Fitting a nanobody to a thioredoxin family protein from Clostridium

How does a binder cover greasy side chains when charged ones lie all around them? This site on a thioredoxin family protein from Clostridium poses that problem. The target's helices present nonpolar I43, V93 and L94 among charged K39, E42, K45, E98 and D101, while its loops add Y47, P48 and L109. Burying a nonpolar surface generally helps, but burying a charge without a partner is costly.

Every structure and binding outcome here comes from computation, not experiment.

The target sequence: MMMKITASKEVENLINNEPISIVYFTGTTCMACDVIKEKVSEIIKGYPKVKMGIINGEEEVKLAADYSVFSLPLLILYVDGKESFRASRNFSVLEFTEILDRYYTMMEL

The starting nanobody: QVQLVESGGGLVQAGGSLRLSCAASGFTSSIRINYWYRQAPGKEREWVAAIRRYGGRTEYADSVKGRFTISRDNAKNTVYLQMNSLKPEDTAVYYCYVVSDDEYWGQGTQVTVSA

A model of the two together, with the target as the first chain:
Amino acid sequence: MMMKITASKEVENLINNEPISIVYFTGTTCMACDVIKEKVSEIIKGYPKVKMGIINGEEEVKLAADYSVFSLPLLILYVDGKESFRASRNFSVLEFTEILDRYYTMMEL
Amino acid sequence: QVQLVESGGGLVQAGGSLRLSCAASGFTSSIRINYWYRQAPGKEREWVAAIRRYGGRTEYADSVKGRFTISRDNAKNTVYLQMNSLKPEDTAVYYCYVVSDDEYWGQGTQVTVSA
């Protein structure tokens, strides 16, 4: 499940109210951003309790800075309210899926 | 050489059954999760089912719950989709999708369900 986020409170709610969540900083002038978003969207279909928030980092500059996001795209995986993993445009499908699957299984979700 | 080979598609009457197979070979990294997707003419590709390697948990799209069953034979590195009570709306090209070191798509197998 994916949702558009434009406010800090929405990010906090996602991170703290979901056992596993993804915060994805993207941009409209970034072609790689759409490719990575699509891959993640396909992967998380197998992990239905994972929620994903999409933030336009070109528009929400302060929000991106608050999460130490200084280039796009950037994916951040949160587990039990804490950052577990982050990846830039050098996104590894293997590493991401391995980390996600491990936590998802450990949390018996 | 990474290969995903779907088989088992064909023409079947409404109410019938088919079993699709997806054989995987040449993967050097473990496969954590297997998926089936489908695409009907003029429609976007849609997710159908998934099976996670560890725990054996399965997930289904609402449109196929109770009619389709995904399963895995780890010894053969093969994933199956048992499709029962088929409807004309199930007509599509069915793709297996695997995540390993990258994402991989099969070439697809056609399923046609006649009224």

Residues are numbered sequentially along each chain, without an antibody scheme. The nanobody meets the site with all three variable loops, CDR1 to CDR3, and with framework residues Y37, W47 and W105. Each step makes one or two swaps in the running best, which is initially this starting design. Swaps always refer to the binder.

Step 1 is G55E in CDR2, and predicted binding is essentially unchanged. The glycine has no steady contact, whereas the glutamate lies against target T105 and hydrogen bonds to it. One possible reading is that the bond only repays the cost of displacing water. The starting design remains the running best.

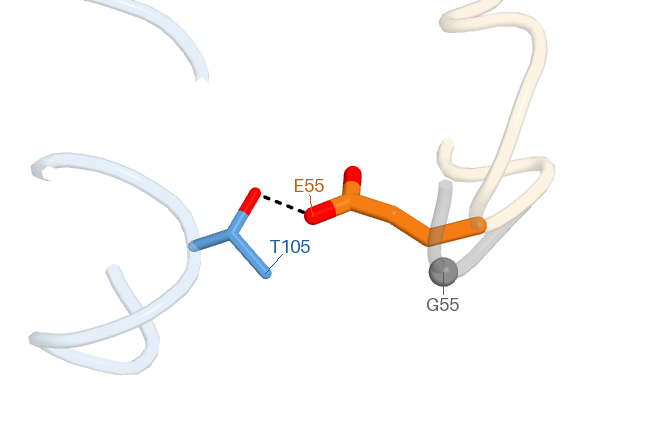
G55E beside target T105, with the old side chain in gray, the new one in orange and target residues in blue. Dashes in these pictures mark polar contacts in a single prediction; some don't hold up in repeat predictions, and the text doesn't count them.

Step 2, Y35I in CDR1, makes the modelled interaction much weaker. The tyrosine rests on target I43 and K45 and hydrogen bonds to the backbone of I43. With isoleucine, no reliable bound arrangement emerges. The shorter side chain lacks both ring and hydroxyl, so either loss may matter. Tyrosine stays.

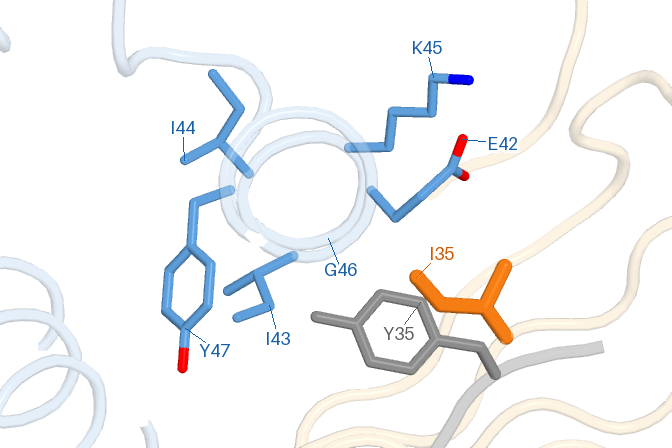
Y35I with the target stretch from E42 to Y47.

Step 3 tries V99D in CDR3, which is computed to be strongly unfavorable. The valine sits against target I43 and T97, and the aspartate variant cannot be placed confidently on the target. A carboxylate here would probably give up its water with no positive partner to compensate. The swap is dropped.

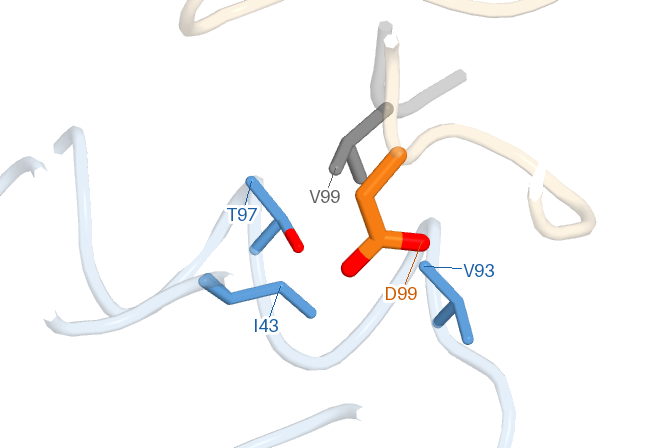
V99D laid onto the earlier design's pose, with target I43, V93 and T97.

With step 4, R32P in CDR1, predicted binding is improved. The arginine forms a salt bridge with target E98, while the proline nestles against target L94 and T97. Binder S30 now hydrogen bonds to E98 and binder V99 reaches target V93, although binder R52 loses its bond to the backbone of target G46. Compact nonpolar contact, perhaps helped by a stiffer loop, seems worth more than an exposed ion pair. This becomes the running best.

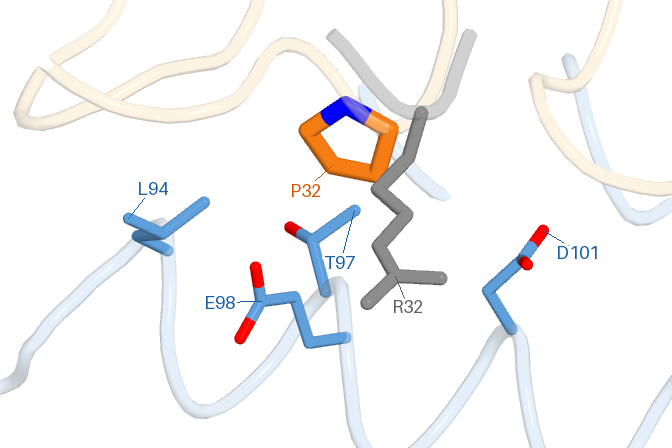
R32P with target L94, T97, E98 and D101.

Step 5 pairs S30L in CDR1 with E59Y in CDR2, and predicted binding is sharply reduced. Leucine gives up the serine's hydrogen bond to target E98 and finds no lasting contact. Tyrosine lies against target P48, as the glutamate does, and binder Y35 gains contact with target G46. The missing bond is a plausible cause, but the two swaps cannot be separated. Neither is kept.

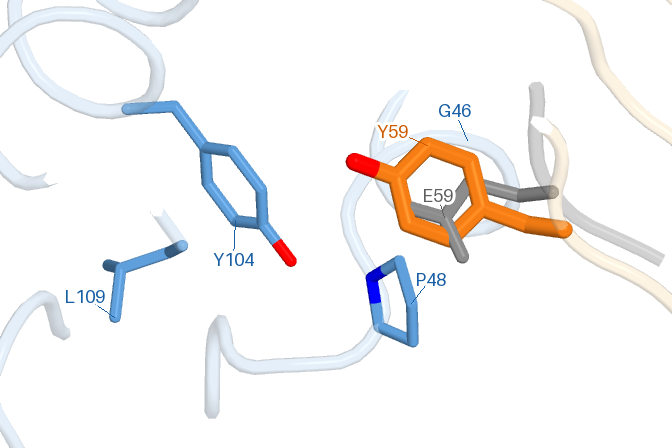
E59Y with target G46, P48, Y104 and L109.

In step 6, E103T in CDR3 weakens the modelled interaction. The glutamate leans on target K39 but sits near the like charge of target E42, and threonine only grazes K39. Binder Y97 gains a hydrogen bond to E42, binder D101 gains one to target S92, and binder P32 meets target D101. However, binder D102 loses its salt bridge with K39 and binder S30 its bond to target E98. These losses apparently outweigh the gains and any relief of repulsion, and the running best stands.

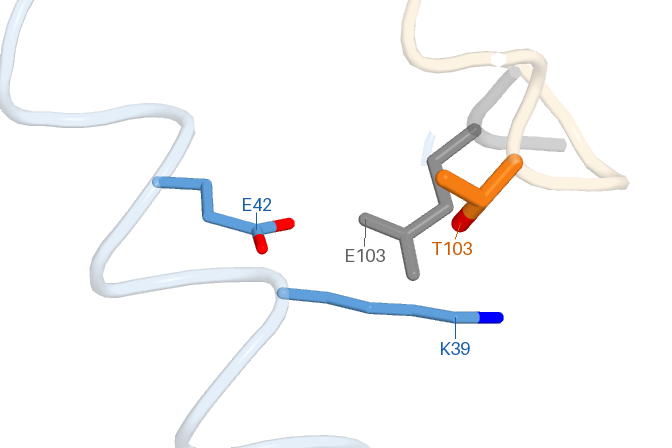
E103T with target K39 and E42.

Step 7 combines S30F and E59D, a pair computed to be unfavorable. Phenylalanine merely brushes target L94 and E98, while aspartate keeps the contact with target P48. Both pairs that replace binder S30 thus forfeit its hydrogen bond, which suggests a role for the small hydroxyl, though position 59 changes each time too. Both swaps are discarded.

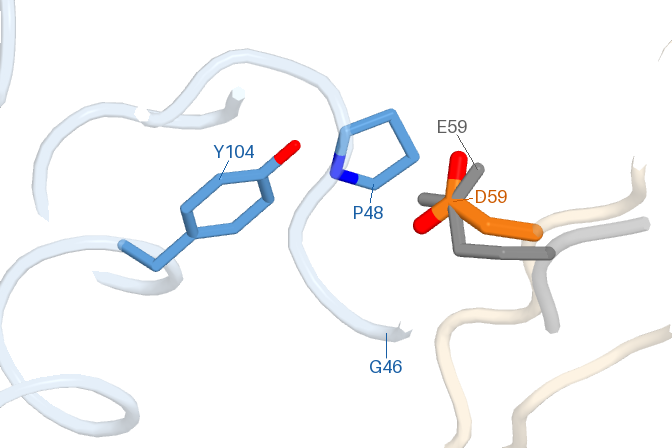
E59D with target G46, P48 and Y104.

Step 8 returns to G55E, now on the design carrying P32, and the modelled interaction gets stronger. Where glycine has no steady partner, the glutamate makes only glancing contact with target T105, too little to explain the gain. Comparison with step 1 suggests that a swap's value can depend on the rest of the binder. E55 joins P32 in the running best.

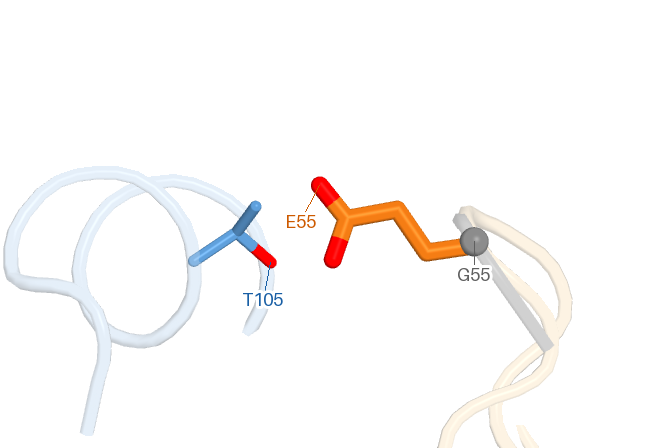
G55E next to target T105.

Step 9 makes two CDR3 swaps, D101N and E103T, and together they improve predicted binding. The aspartate at binder position 101 skims target L94, and the asparagine skims both V93 and L94. Threonine retains the glutamate's contact with target K39, adds V93 and removes the like charge near target E42, to which binder Y97 now hydrogen bonds. Shedding two negative charges may suit this partly nonpolar, partly acidic surface. E103T alone is unfavorable in step 6, but that design also lacks E55, so neither swap can take sole credit. Both are carried forward.

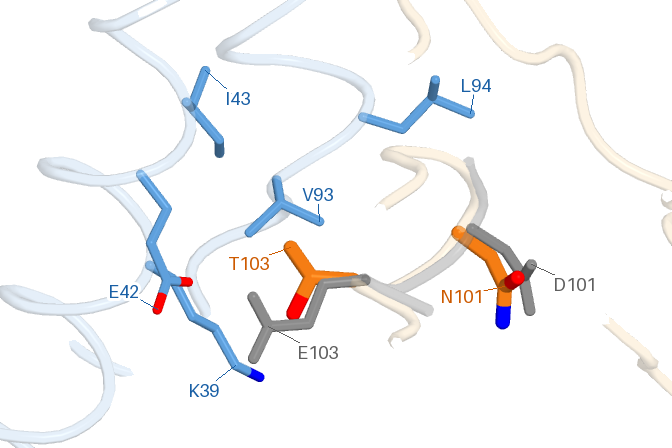
D101N and E103T with target K39, E42, I43, V93 and L94.

At step 10, S100G in CDR3, predicted binding is reduced. Serine and glycine both make only faint contact with target V93 and L94, so the contacts offer no explanation. Glycine may leave the loop too flexible. Serine is retained.

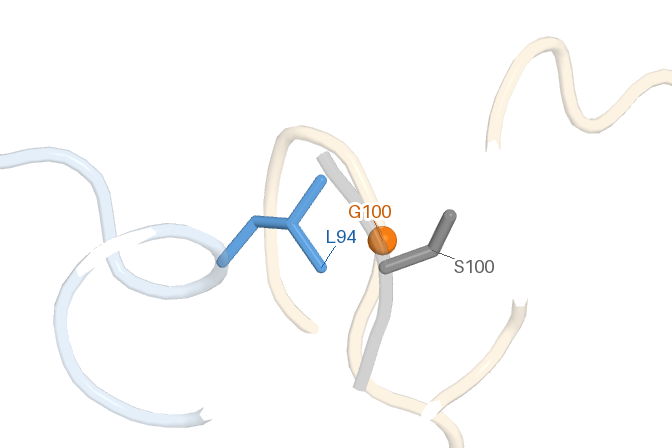
S100G near target L94.

Step 11 introduces V99F, and the modelled interaction gets weaker. Valine fits against target I43, V93 and T97, whereas the ring keeps I43 but lies toward K39 and E42. Among the surrounding shifts, binder S30 loses its bond to target E98, binder P32 trades target L94 for D101, and binder Y37 bonds to the side chain of E42 instead of its backbone. Taken with V99D, this suggests a need for something both nonpolar and small. Valine stays.

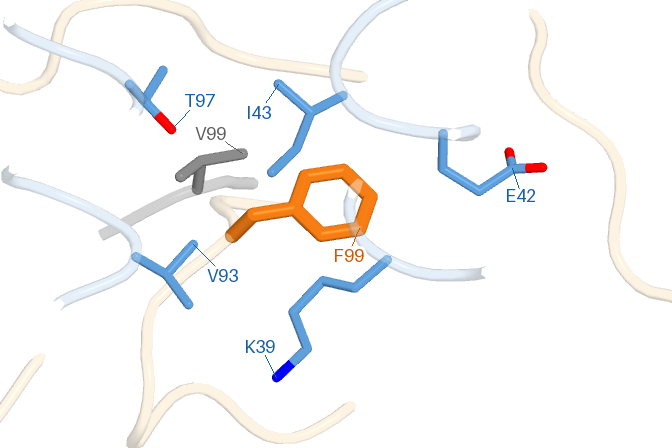
V99F with target K39, E42, I43, V93 and T97.

For step 12, T103I, the computed effect is highly unfavorable. Isoleucine still touches target K39 but exchanges V93 for I43. Around target E42, binder Y97 loses its hydrogen bond and binder W105 its contact, though binder Y37 gains a bond. The bulkier, wholly nonpolar side chain appears to unsettle this polar cluster, and it is not kept.

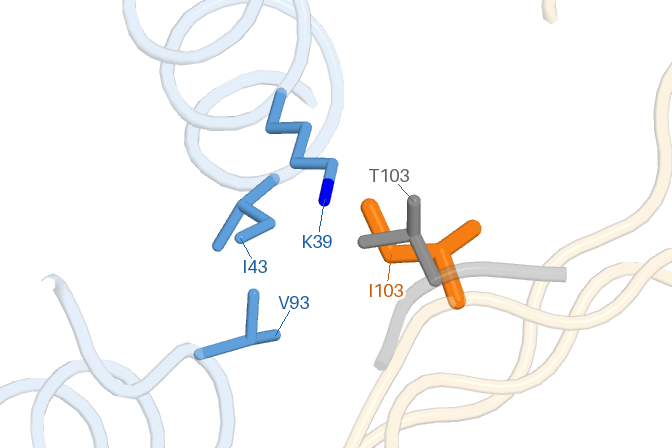
T103I with target K39, I43 and V93.

Step 13, I33T in CDR1, reduces predicted binding. Isoleucine covers target G46 and Y47, and threonine replaces that packing with a hydrogen bond to Y47. Binder R52 also loses a hydrogen bond it has by now formed with target T105. The new polar contact seems a poor substitute for a close nonpolar fit. The running best is unaltered.

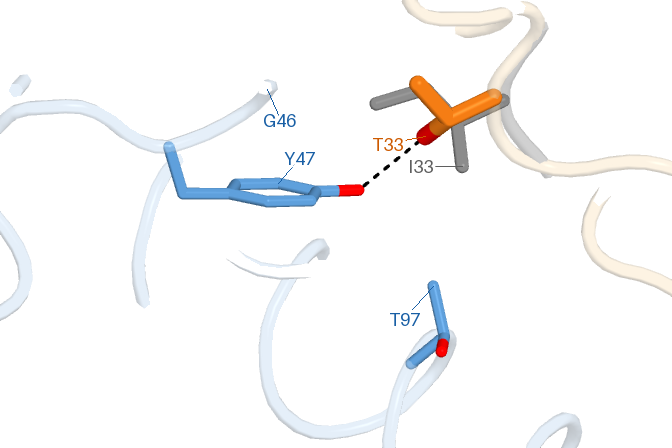
I33T with target G46, Y47 and T97.

Step 14 restores the original arginine with P32R, and the modelled interaction becomes far weaker. Proline here contacts target L94, T97 and E98. Arginine keeps the latter two and hydrogen bonds to T97, but leaves L94 and does not recover its salt bridge. Binder T103 picks up target I43, yet binder S30, R52 and V99 lose their links to target E98, T105 and V93, respectively. Together with step 4, this suggests that proline helps position its neighbors, and it remains in place.

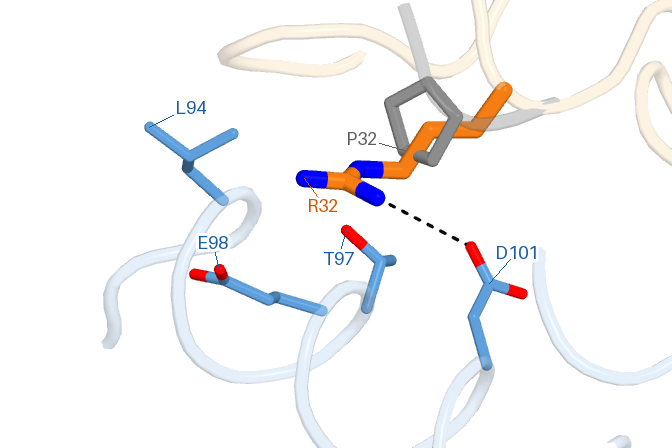
P32R with target L94, T97, E98 and D101.

Step 15 is I33L, computed to be unfavorable. Leucine keeps target Y47 but moves from G46 to T97. Binder Y35 and W47 close in on G46, while binder Y37 stops packing against target E42, R52 loses its bond to target T105, and V99 leaves target V93. Since an isomer and the similarly branched threonine both fall short, shape and nonpolar character probably each count. Isoleucine is kept.

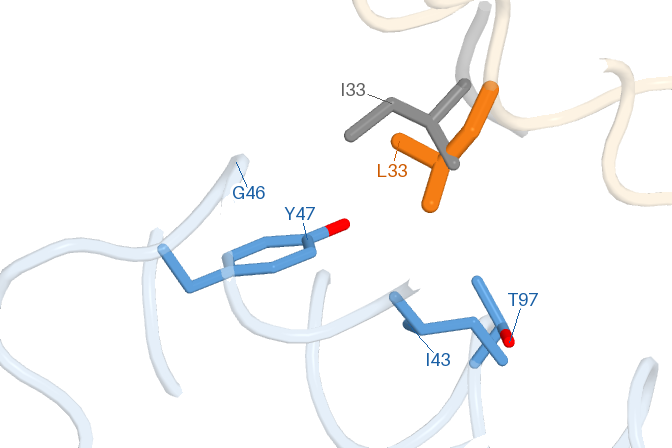
I33L with target I43, G46, Y47 and T97.

In step 16, S100E, predicted binding is reduced. Like serine, the glutamate hardly reaches target V93 and L94, but binder P32 slips off target E98 and binder T103 off V93. With glycine also unfavorable, serine may matter more for loop shape than for direct contact. The swap is set aside.

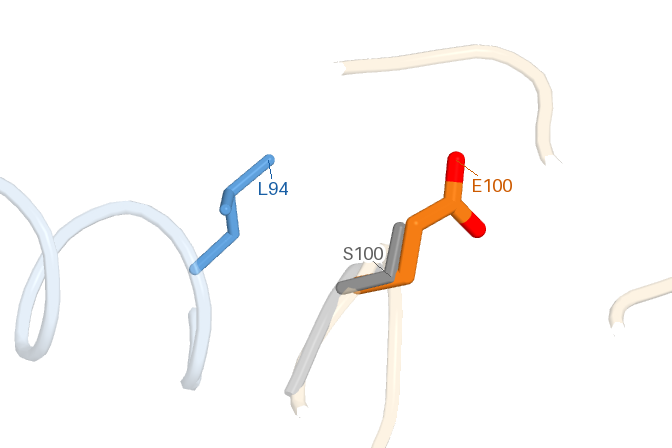
S100E near target L94.

Step 17, R52N in CDR2, greatly weakens the modelled interaction. The arginine lies along target Y47 and Y104, forms a salt bridge with target D101 and hydrogen bonds to target T105. The asparagine variant yields no dependable complex, presumably because it has neither the reach nor the charge for those roles. Arginine stays.

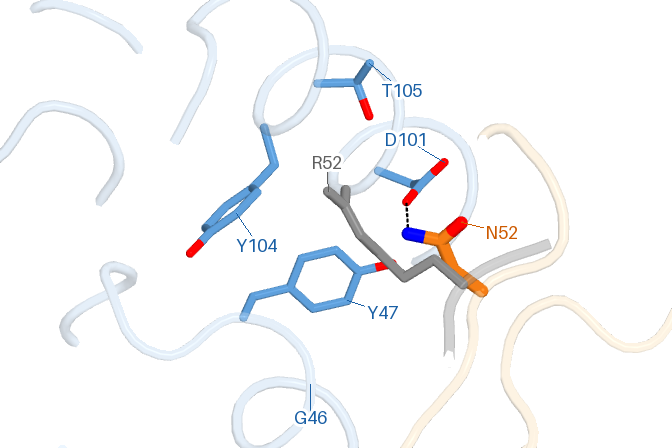
R52N with target G46, Y47, D101, Y104 and T105.

The overall best is the design from step 9, carrying R32P, G55E, D101N and E103T. Its interface is modelled with confidence, and its predicted binding is much improved over the start.

Its sequence: QVQLVESGGGLVQAGGSLRLSCAASGFTSSIPINYWYRQAPGKEREWVAAIRRYEGRTEYADSVKGRFTISRDNAKNTVYLQMNSLKPEDTAVYYCYVVSNDTYWGQGTQVTVSA

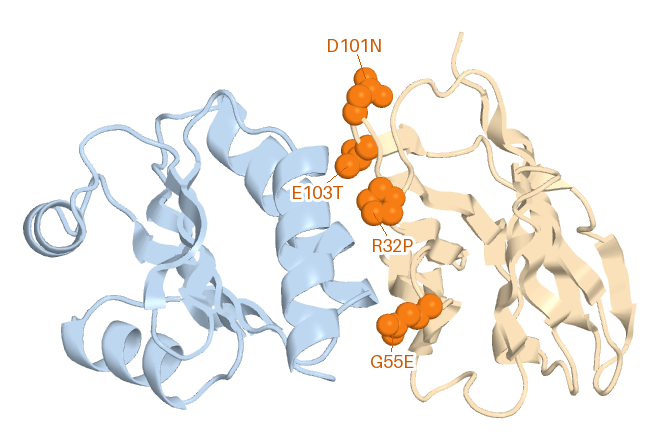
The whole final complex, with the target in pale blue, the binder in pale orange and side chains that differ from the start as orange spheres.

What does this target want? The predictions favor compact nonpolar binder residues over its helices and the adjoining loop: P32 on target L94 and T97, V99 on target I43, V93 and T97, and I33 on target G46 and Y47. They also favor two larger binder residues that combine packing with polar bonds, Y35 at target I43 and R52 at target Y47, D101, Y104 and T105.

Around these, the preferred binder has a small hydroxyl at position 30 for target E98, serine at 100 and, once P32 is present, glutamate at 55. Neutral, polar N101 and T103 are favored as a pair. Binder Y37, Y97 and W105 surround target E42, and binder D102 pairs with target K39, though no swap tests these four.

The predictions argue against a negative charge or an aromatic ring at binder position 99, arginine at 32, isoleucine at 103, and shortening the side chains at 35 or 52. They also discourage giving up a snug nonpolar fit for a single new hydrogen bond.